# Variants of a minibinder against ENY2

The target was the transcription and mRNA export factor ENY2 from Spirurina.

Target sequence: MSAPSVSKAALERKFIECGERDRMKELLLQRLRESGWVEEVENMCRNCIQNKGIEQVTLEDVLSDVRVRARRAVPDEVKRELMHCIRSFLQQQSGINDL

Starting binder sequence: MTPLEQFRRAWEELEAAEASGEEEPEAEGLSPSELLARQSYRVVRDVFSDVLQGKDPRIRRFLKRLARRFRRHRARQLGMTLEEYEAMEAAAEQ

Here is the predicted structure of the unmutated complex.
Amino acid sequence: MSAPSVSKAALERKFIECGERDRMKELLLQRLRESGWVEEVENMCRNCIQNKGIEQVTLEDVLSDVRVRARRAVPDEVKRELMHCIRSFLQQQSGINDL
Amino acid sequence: MTPLEQFRRAWEELEAAEASGEEEPEAEGLSPSELLARQSYRVVRDVFSDVLQGKDPRIRRFLKRLARRFRRHRARQLGMTLEEYEAMEAAAEQ
């Protein structure tokens, strides 16, 4: 695509205002629940306590560690679904094609 | 660069900036696809924050059980009941 760019701020604003960002949020949450992610998070918490010792950590320490690990554990399939949502949205914005 | 490569690069850039505490890279020169790939990363970040803050009912119940486990352990170490420990903890938060 060599046409003059769409305003970045306008594009991001429309992505949010038309509900696409919220739709991606719900899709992500649905996929996490379906994949057993809750059970994986629970296991990460238990493993953190077991590895460090309950005497050596607070709940906040555990959650801080788990947040990083859980974010890295997002499956590539879910990332591809999010990418598909972006491509579909851009196509709806009248032929934006960023190949 | 393929759309998938652009998507992965945008995520990697934001993830690295967050890990190092640096500012996000400037958005100048980003394609529409790269710009929105950044938004998808922020969606993931926000969802995990919301869930771990207990906004999901199942995680909230798990976190309550986990918090109770920590409190029970501390009470046991101090030779008191969980109820006594929780009363002590509430008073100390004053």
């Amino acid at each position: 695509m060599s046409a003059p760019s769409v305003s970045k701020a306008a594009l991001e604003r429309k992505f949010i205002e038309c509900g696409e960002r919220d739709r991606m949020k719900e899709l992500l949450l649905q996929r996490l629940r379906e994949s057993g992610w809750v059970e994986e998070v629970e296991n990460m918490c238990r493993n953190c306590i077991q590895n460090k010792g309950i005497e050596q950590v607070t709940l906040e320490d555990v959650l801080s560690d788990v947040r990083v690990r859980a974010r890295r554990a997002v499956p590539d399939e879910v990332k591809r679904e999010l990418m598909h949502c972006i491509r579909s949205f851009l196509q709806q914005q009248s032929g934006i094609n960023d190949l | 660069m393929t759309p998938l490569e652009q998507f992965r690069r945008a995520w990697e850039e934001l993830e690295a900036a967050e890990a190092s505490g640096e500012e996000e890279p400037e958005a100048e020169g980003l394609s529409p696809s790269e710009l929105l790939a950044r938004q998808s990363y922020r969606v993931v970040r926000d969802v995990f924050s919301d869930v771990l803050q207990g906004k999901d009912p199942r995680i909230r119940r798990f976190l309550k059980r986990l918090a109770r486990r920590f409190r029970r352990h501390r009470a046991r170490q101090l030779g008191m009941t969980l109820e006594e420990y929780e009363a002590m903890e509430a008073a100390a938060e004053q």

All structures and changes in binding described here came from prediction, and none from measurement.

1. The first mutant had glutamate in place of Ala27, a binder loop residue whose backbone hydrogen-bonded to target Lys8. Placed in the reference (the best design so far, here the starting one), the edit seemed inconsequential for predicted binding and was not kept. Glu27 formed a salt bridge with Lys8 but also lay near target Glu12, so attraction and repulsion may have cancelled.

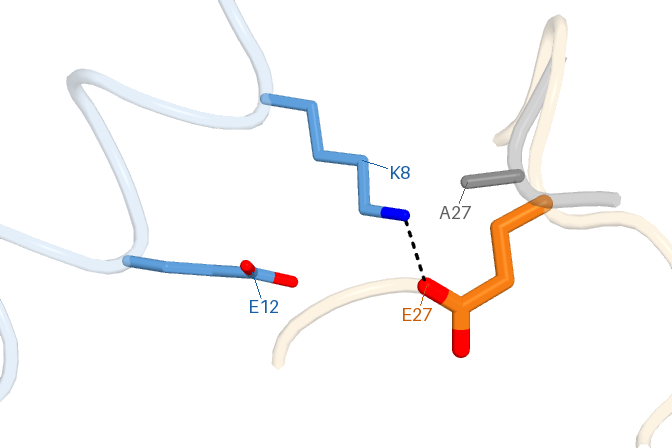
Glutamate (orange) in place of Ala27 (gray), with target Lys8 and Glu12 (blue). Only one of the repeated predictions is pictured each time, with dashes for its possible hydrogen bonds; the description keeps to bonds found in a majority of the models.

2. Next came phenylalanine in place of Leu36, which sat in the binder's second helix against target Leu11, Phe15, Ile86, Phe89 and Leu90. With this edit we saw looser predicted binding, and leucine stayed. The ring kept Ile86 and Leu90, reached target Arg87 and lost the other three. It was probably too bulky to settle into this hydrophobic patch.

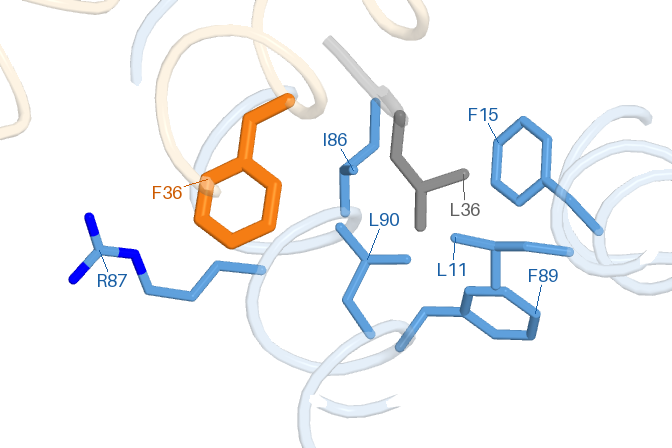
Phenylalanine in place of Leu36, with target Leu11, Phe15, Ile86, Arg87, Phe89 and Leu90.

3. Glutamate went in place of Phe70, which extended from the binder's third helix to target Ile49, Ile54, Val57, Thr58 and Leu59. Carrying it, the binder was predicted to bind worse than the reference, and the edit was dropped. Glu70 found no lasting partner, presumably because a carboxylate prefers water to the largely nonpolar surface that the ring had covered.

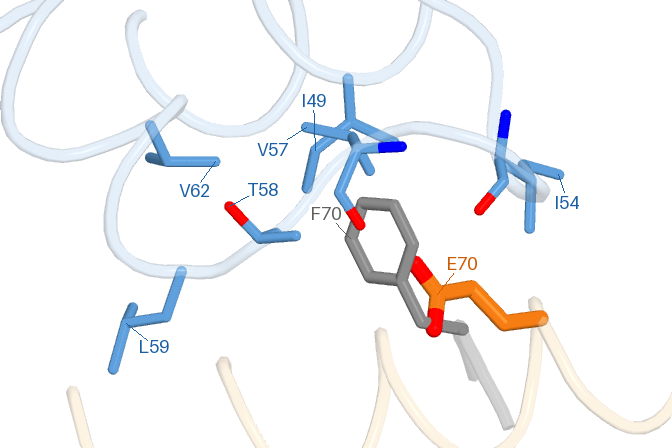
Glutamate in place of Phe70, with target Ile49, Ile54, Val57, Thr58 and Leu59.

4. One residue away, methionine went in place of Arg69, which leaned on target Ile54. The edit had no appreciable effect on computed binding and was set aside. Met69 touched both Ile54 and target Ile49. Arginine's long aliphatic stem may already have supplied most of the useful packing here.

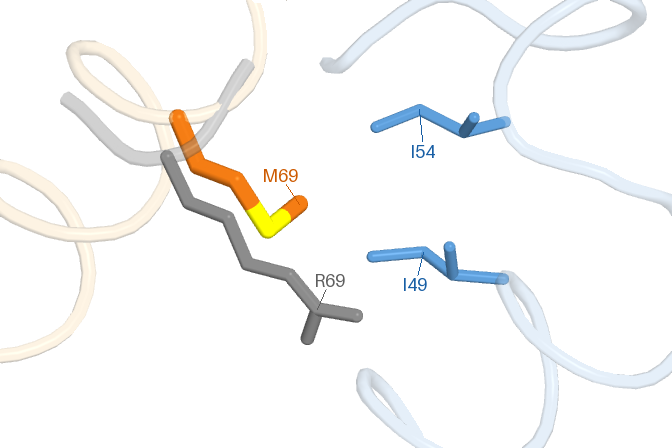
Methionine in place of Arg69, beside target Ile49 and Ile54.

5. In the binder's first helix, isoleucine went in place of Leu4, which touched target Met83. The edit appeared immaterial to predicted binding, so the reference kept leucine. Ile4 made no persistent contact with the target, which suggested that this position's contact with Met83 had been worth little.

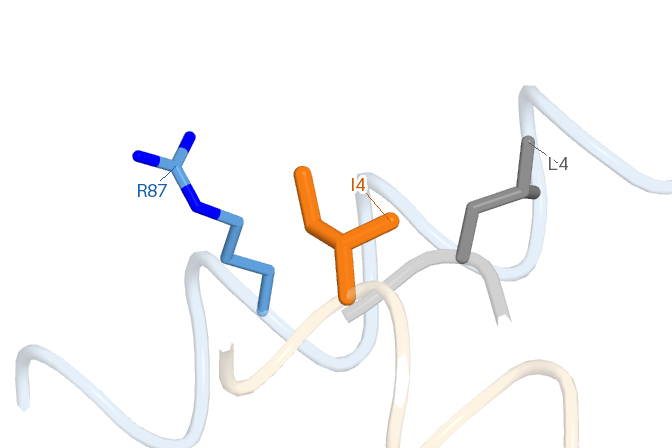
Isoleucine in place of Leu4, with target Arg87 and the old binder superimposed on the new pose.

6. This mutant had tyrosine in place of Leu52, which met target Arg67 from late in the second helix. Introducing it gave looser modelled binding, and it was discarded. Tyr52 lay against target Leu63 and Arg67 and hydrogen-bonded to the latter's backbone, while binder Phe7 and Trp11 lost some hydrophobic contacts. The larger side chain may have shifted the binder's seating, although the contacts did not establish a cause.

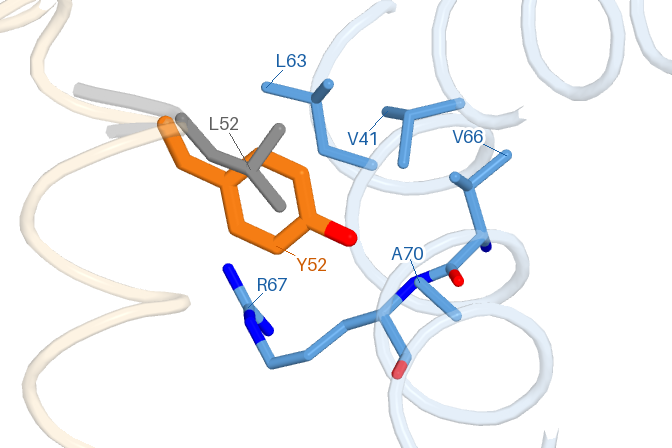
Tyrosine in place of Leu52, among target Val41, Leu63, Val66, Arg67 and Ala70.

7. Glutamine went in place of Ser40, a second-helix residue resting on target Leu82. With it, the binder was predicted to bind like the reference, which stayed unchanged. Gln40 added target Met24, but binder Phe7 and Trp11 lost touch with Leu82, so the longer side chain may only have traded one piece of packing for another.

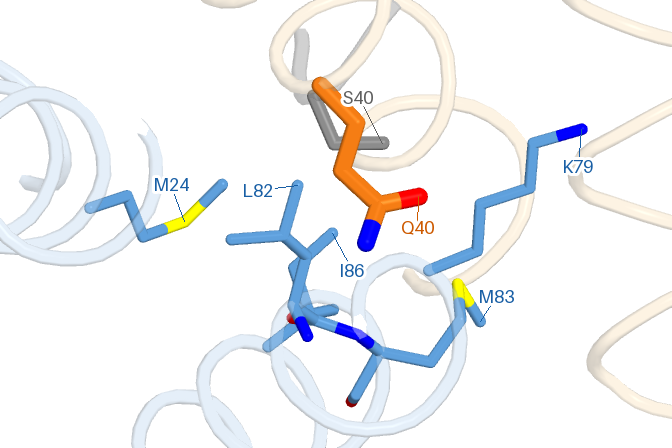
Glutamine in place of Ser40, with target Met24, Lys79, Leu82, Met83 and Ile86.

8. A turn further along came tyrosine in place of Val43, which lay against target Arg21 and Lys25. The edit impaired predicted binding, and valine was retained. Tyr43 hydrogen-bonded to both residues' backbones and added target Met24, while the binder's first helix lost contacts with target Leu82 and Met83. Accommodating a large ring and desolvating its hydroxyl plausibly cost more than the new bonds returned.

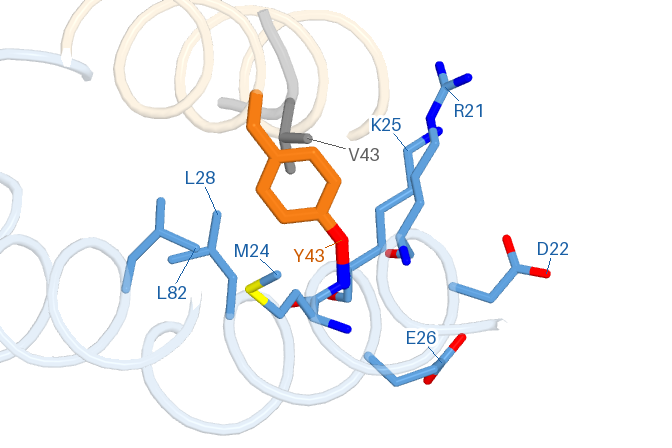
Tyrosine in place of Val43, with target residues including Arg21, Met24, Lys25 and Leu82.

9. Valine was tried in place of Ser40, the small polar neighbor of target Leu82. In the reference, this edit seemed neutral for computed binding and was not adopted. Val40 touched target Leu82 and Ile86, and binder Phe7 lost those same two residues. As with glutamine, packing seemed to have been redistributed without net benefit.

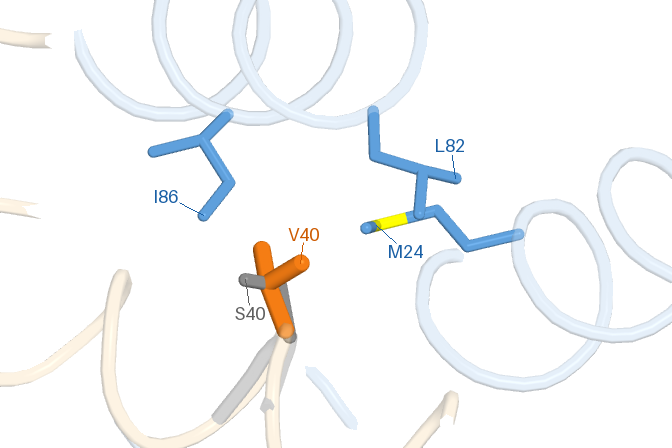
Valine in place of Ser40, near target Met24, Leu82 and Ile86.

10. Early in the third helix, phenylalanine went in place of Ile59, which contacted target Val38 and Val41. Here we saw tighter predicted binding, and the mutant became the reference. Phe59 kept both valines and extended to target Glu42, while binder Val43 picked up target Met24. The ring probably filled space along the target helix that isoleucine had left open.

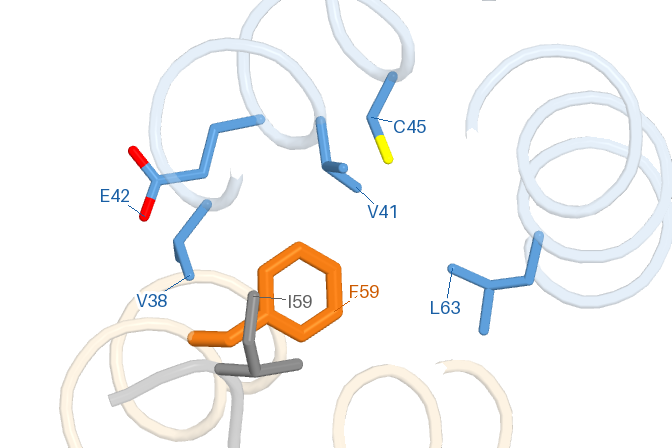
Phenylalanine in place of Ile59, with target Val38, Val41, Glu42, Cys45 and Leu63.

11. Aspartate went in place of Glu15, a first-helix residue salt-bridged to target Arg72. Carrying the shorter acid, the binder was expected to bind like the reference, so glutamate stayed. Asp15 paired with both target Arg71 and Arg72, but binder Arg8 came close to target Arg80. That repulsion may have offset the gain, or either acid may simply have suited this basic patch.

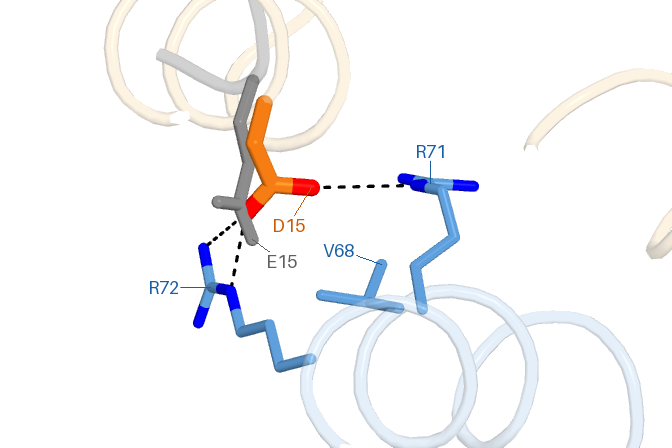
Aspartate in place of Glu15, near target Val68, Arg71 and Arg72.

12. The next edit was alanine in place of Phe48, whose ring reached from the second helix to target Trp37, Ala70, Arg71 and Val74. It improved predicted binding and joined Phe59 in the reference. Ala48 retained only Trp37; elsewhere, binder Glu15 gained a salt bridge to target Arg71, and binder Pro3 met target Arg87. The local contacts did not explain the gain, but the ring may have been crowding the site and keeping the helices from seating well.

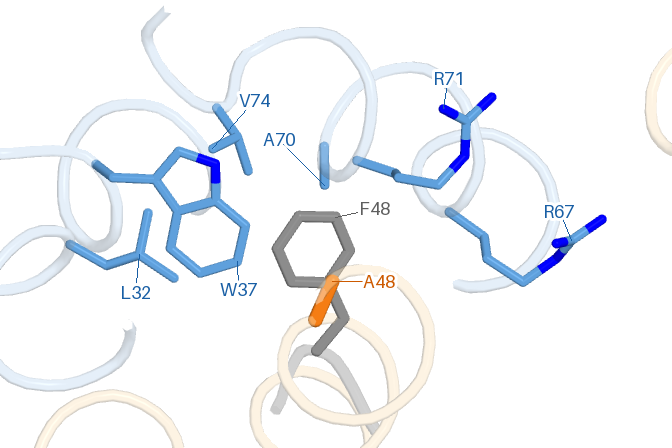
Alanine in place of Phe48, with target Leu32, Trp37, Arg67, Ala70, Arg71 and Val74.

13. Serine went in place of Arg74 in the third helix. This arginine had initially hydrogen-bonded to the backbone of target Ile54 and Val57, but had no stable partner in the current reference. The edit seemed of no consequence for predicted binding and was left out. Ser74 was equally disengaged, consistent with a position that now contributed little.

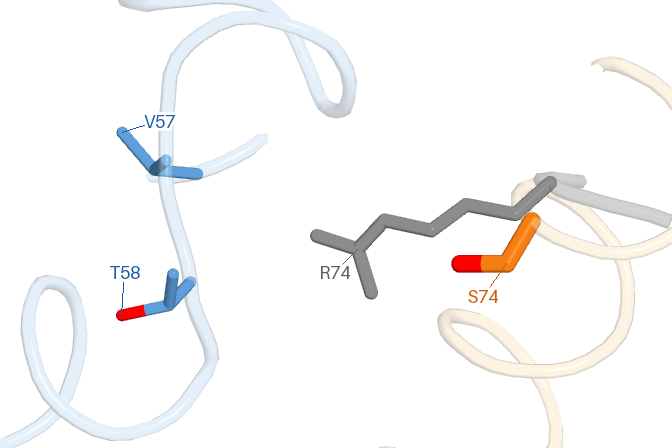
Serine in place of Arg74, with target Val57 and Thr58.

14. This mutant carried isoleucine in place of Val43, which by now touched target Arg21, Met24 and Lys25. Modelled binding held steady, and valine remained. Ile43 added target Phe15 and Leu82, while binder Leu36 lost target Leu11 and Phe15. The site apparently had room for one more carbon, where tyrosine had been too much, but gained nothing overall.

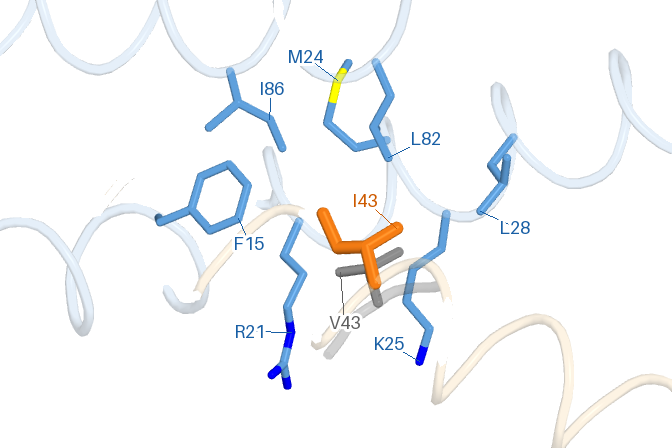
Isoleucine in place of Val43, with target residues including Phe15, Arg21, Met24, Lys25 and Leu82.

15. Tryptophan went in place of Asp50, a second-helix residue salt-bridged to target Lys25. The resulting binder was predicted to bind much as the reference did, and was not taken forward. Trp50 gave up the ion pair and rested on target Leu29, so a hydrophobic contact seemed to have replaced an electrostatic one of similar value.

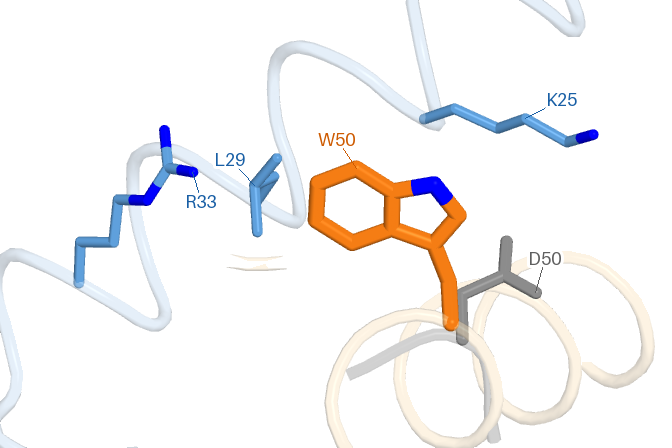
Tryptophan in place of Asp50, beside target Lys25, Leu29 and Arg33.

16. Valine went in place of Leu36, which still contacted target Leu11, Phe15, Ile86, Phe89 and Leu90. The edit left computed binding essentially unchanged and was not kept. Val36 touched target Met83, Ile86 and Arg87, and binder Ala27 and Glu28 engaged target Ala9 and Lys8. Since valine shed the contacts that phenylalanine had lost without its penalty, bulk seemed the likelier trouble with that ring.

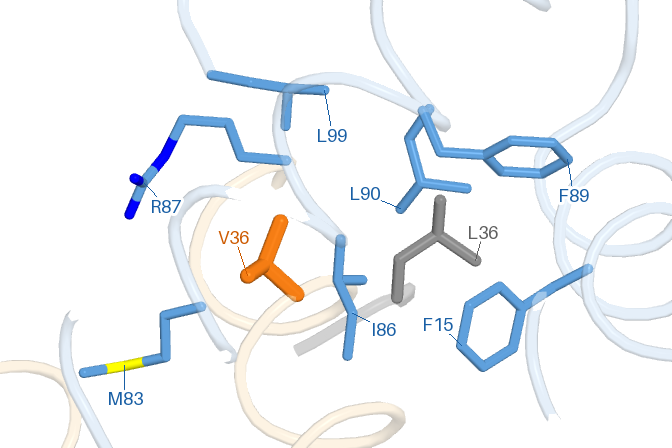
Valine in place of Leu36, with target residues including Phe15, Met83, Ile86, Arg87 and Leu90.

17. In the first helix, glutamine went in place of Trp11, which lay against target Lys79. In the reference, the edit appeared favorable to predicted binding, and it was kept. Gln11 only grazed target Arg71, Arg72 and Lys79, but binder Leu4 gained target Asp76 and Lys79, and binder Pro3 moved from target Arg87 to Met83. A smaller, polar residue may have suited these charged surroundings and let the helix resettle.

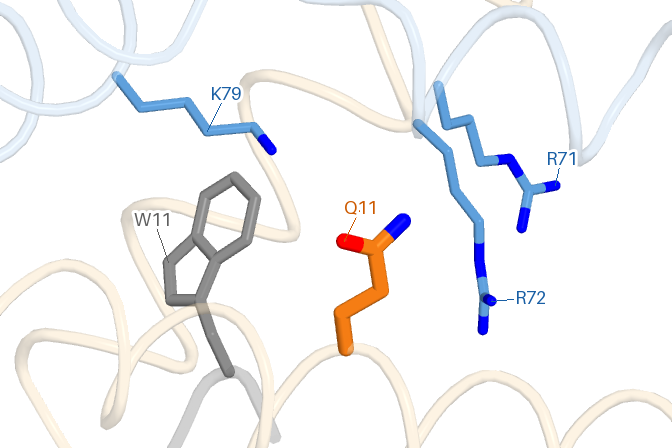
Glutamine in place of Trp11, near target Arg71, Arg72 and Lys79.

The best design combined phenylalanine in place of Ile59, alanine in place of Phe48 and glutamine in place of Trp11. It was predicted to bind far better than the starting binder, with a confidently modelled interface.

Final binder sequence: MTPLEQFRRAQEELEAAEASGEEEPEAEGLSPSELLARQSYRVVRDVASDVLQGKDPRFRRFLKRLARRFRRHRARQLGMTLEEYEAMEAAAEQ

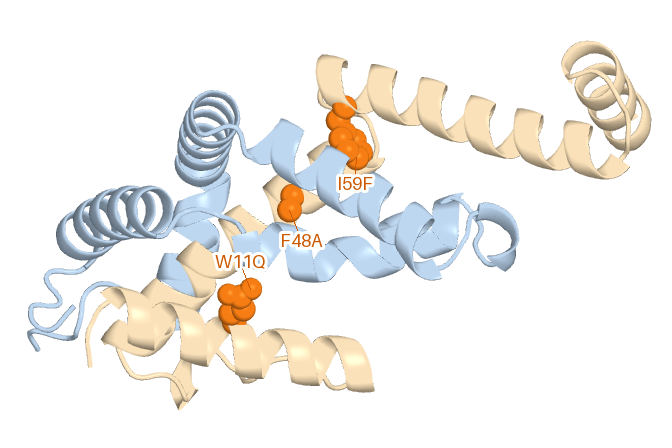
The whole final complex, with the target pale blue, the binder pale orange and the edited side chains Gln11, Ala48 and Phe59 as orange spheres.

Overall, the predictions favored large hydrophobic side chains on the binder's third helix: Phe59 against target Val38, Val41 and Glu42, and Phe70 on the patch around target Ile49, Ile54 and Leu59. On the second helix they favored smaller aliphatic residues, namely leucine or valine at 36, valine or isoleucine at 43, and alanine at 48 beside target Trp37. Facing target Arg71, Arg72 and Lys79, they preferred glutamine to tryptophan at binder position 11 and accepted either acid at 15. Binder positions 4, 27, 40, 50, 69 and 74 were indifferent to the edits tried.

The predictions argued against an acid at binder position 70 and against the aromatic residues tested at 11, 36, 43, 48 and 52. Extra contacts alone were a poor guide, and added bulk seemed to help only where the target had room for it.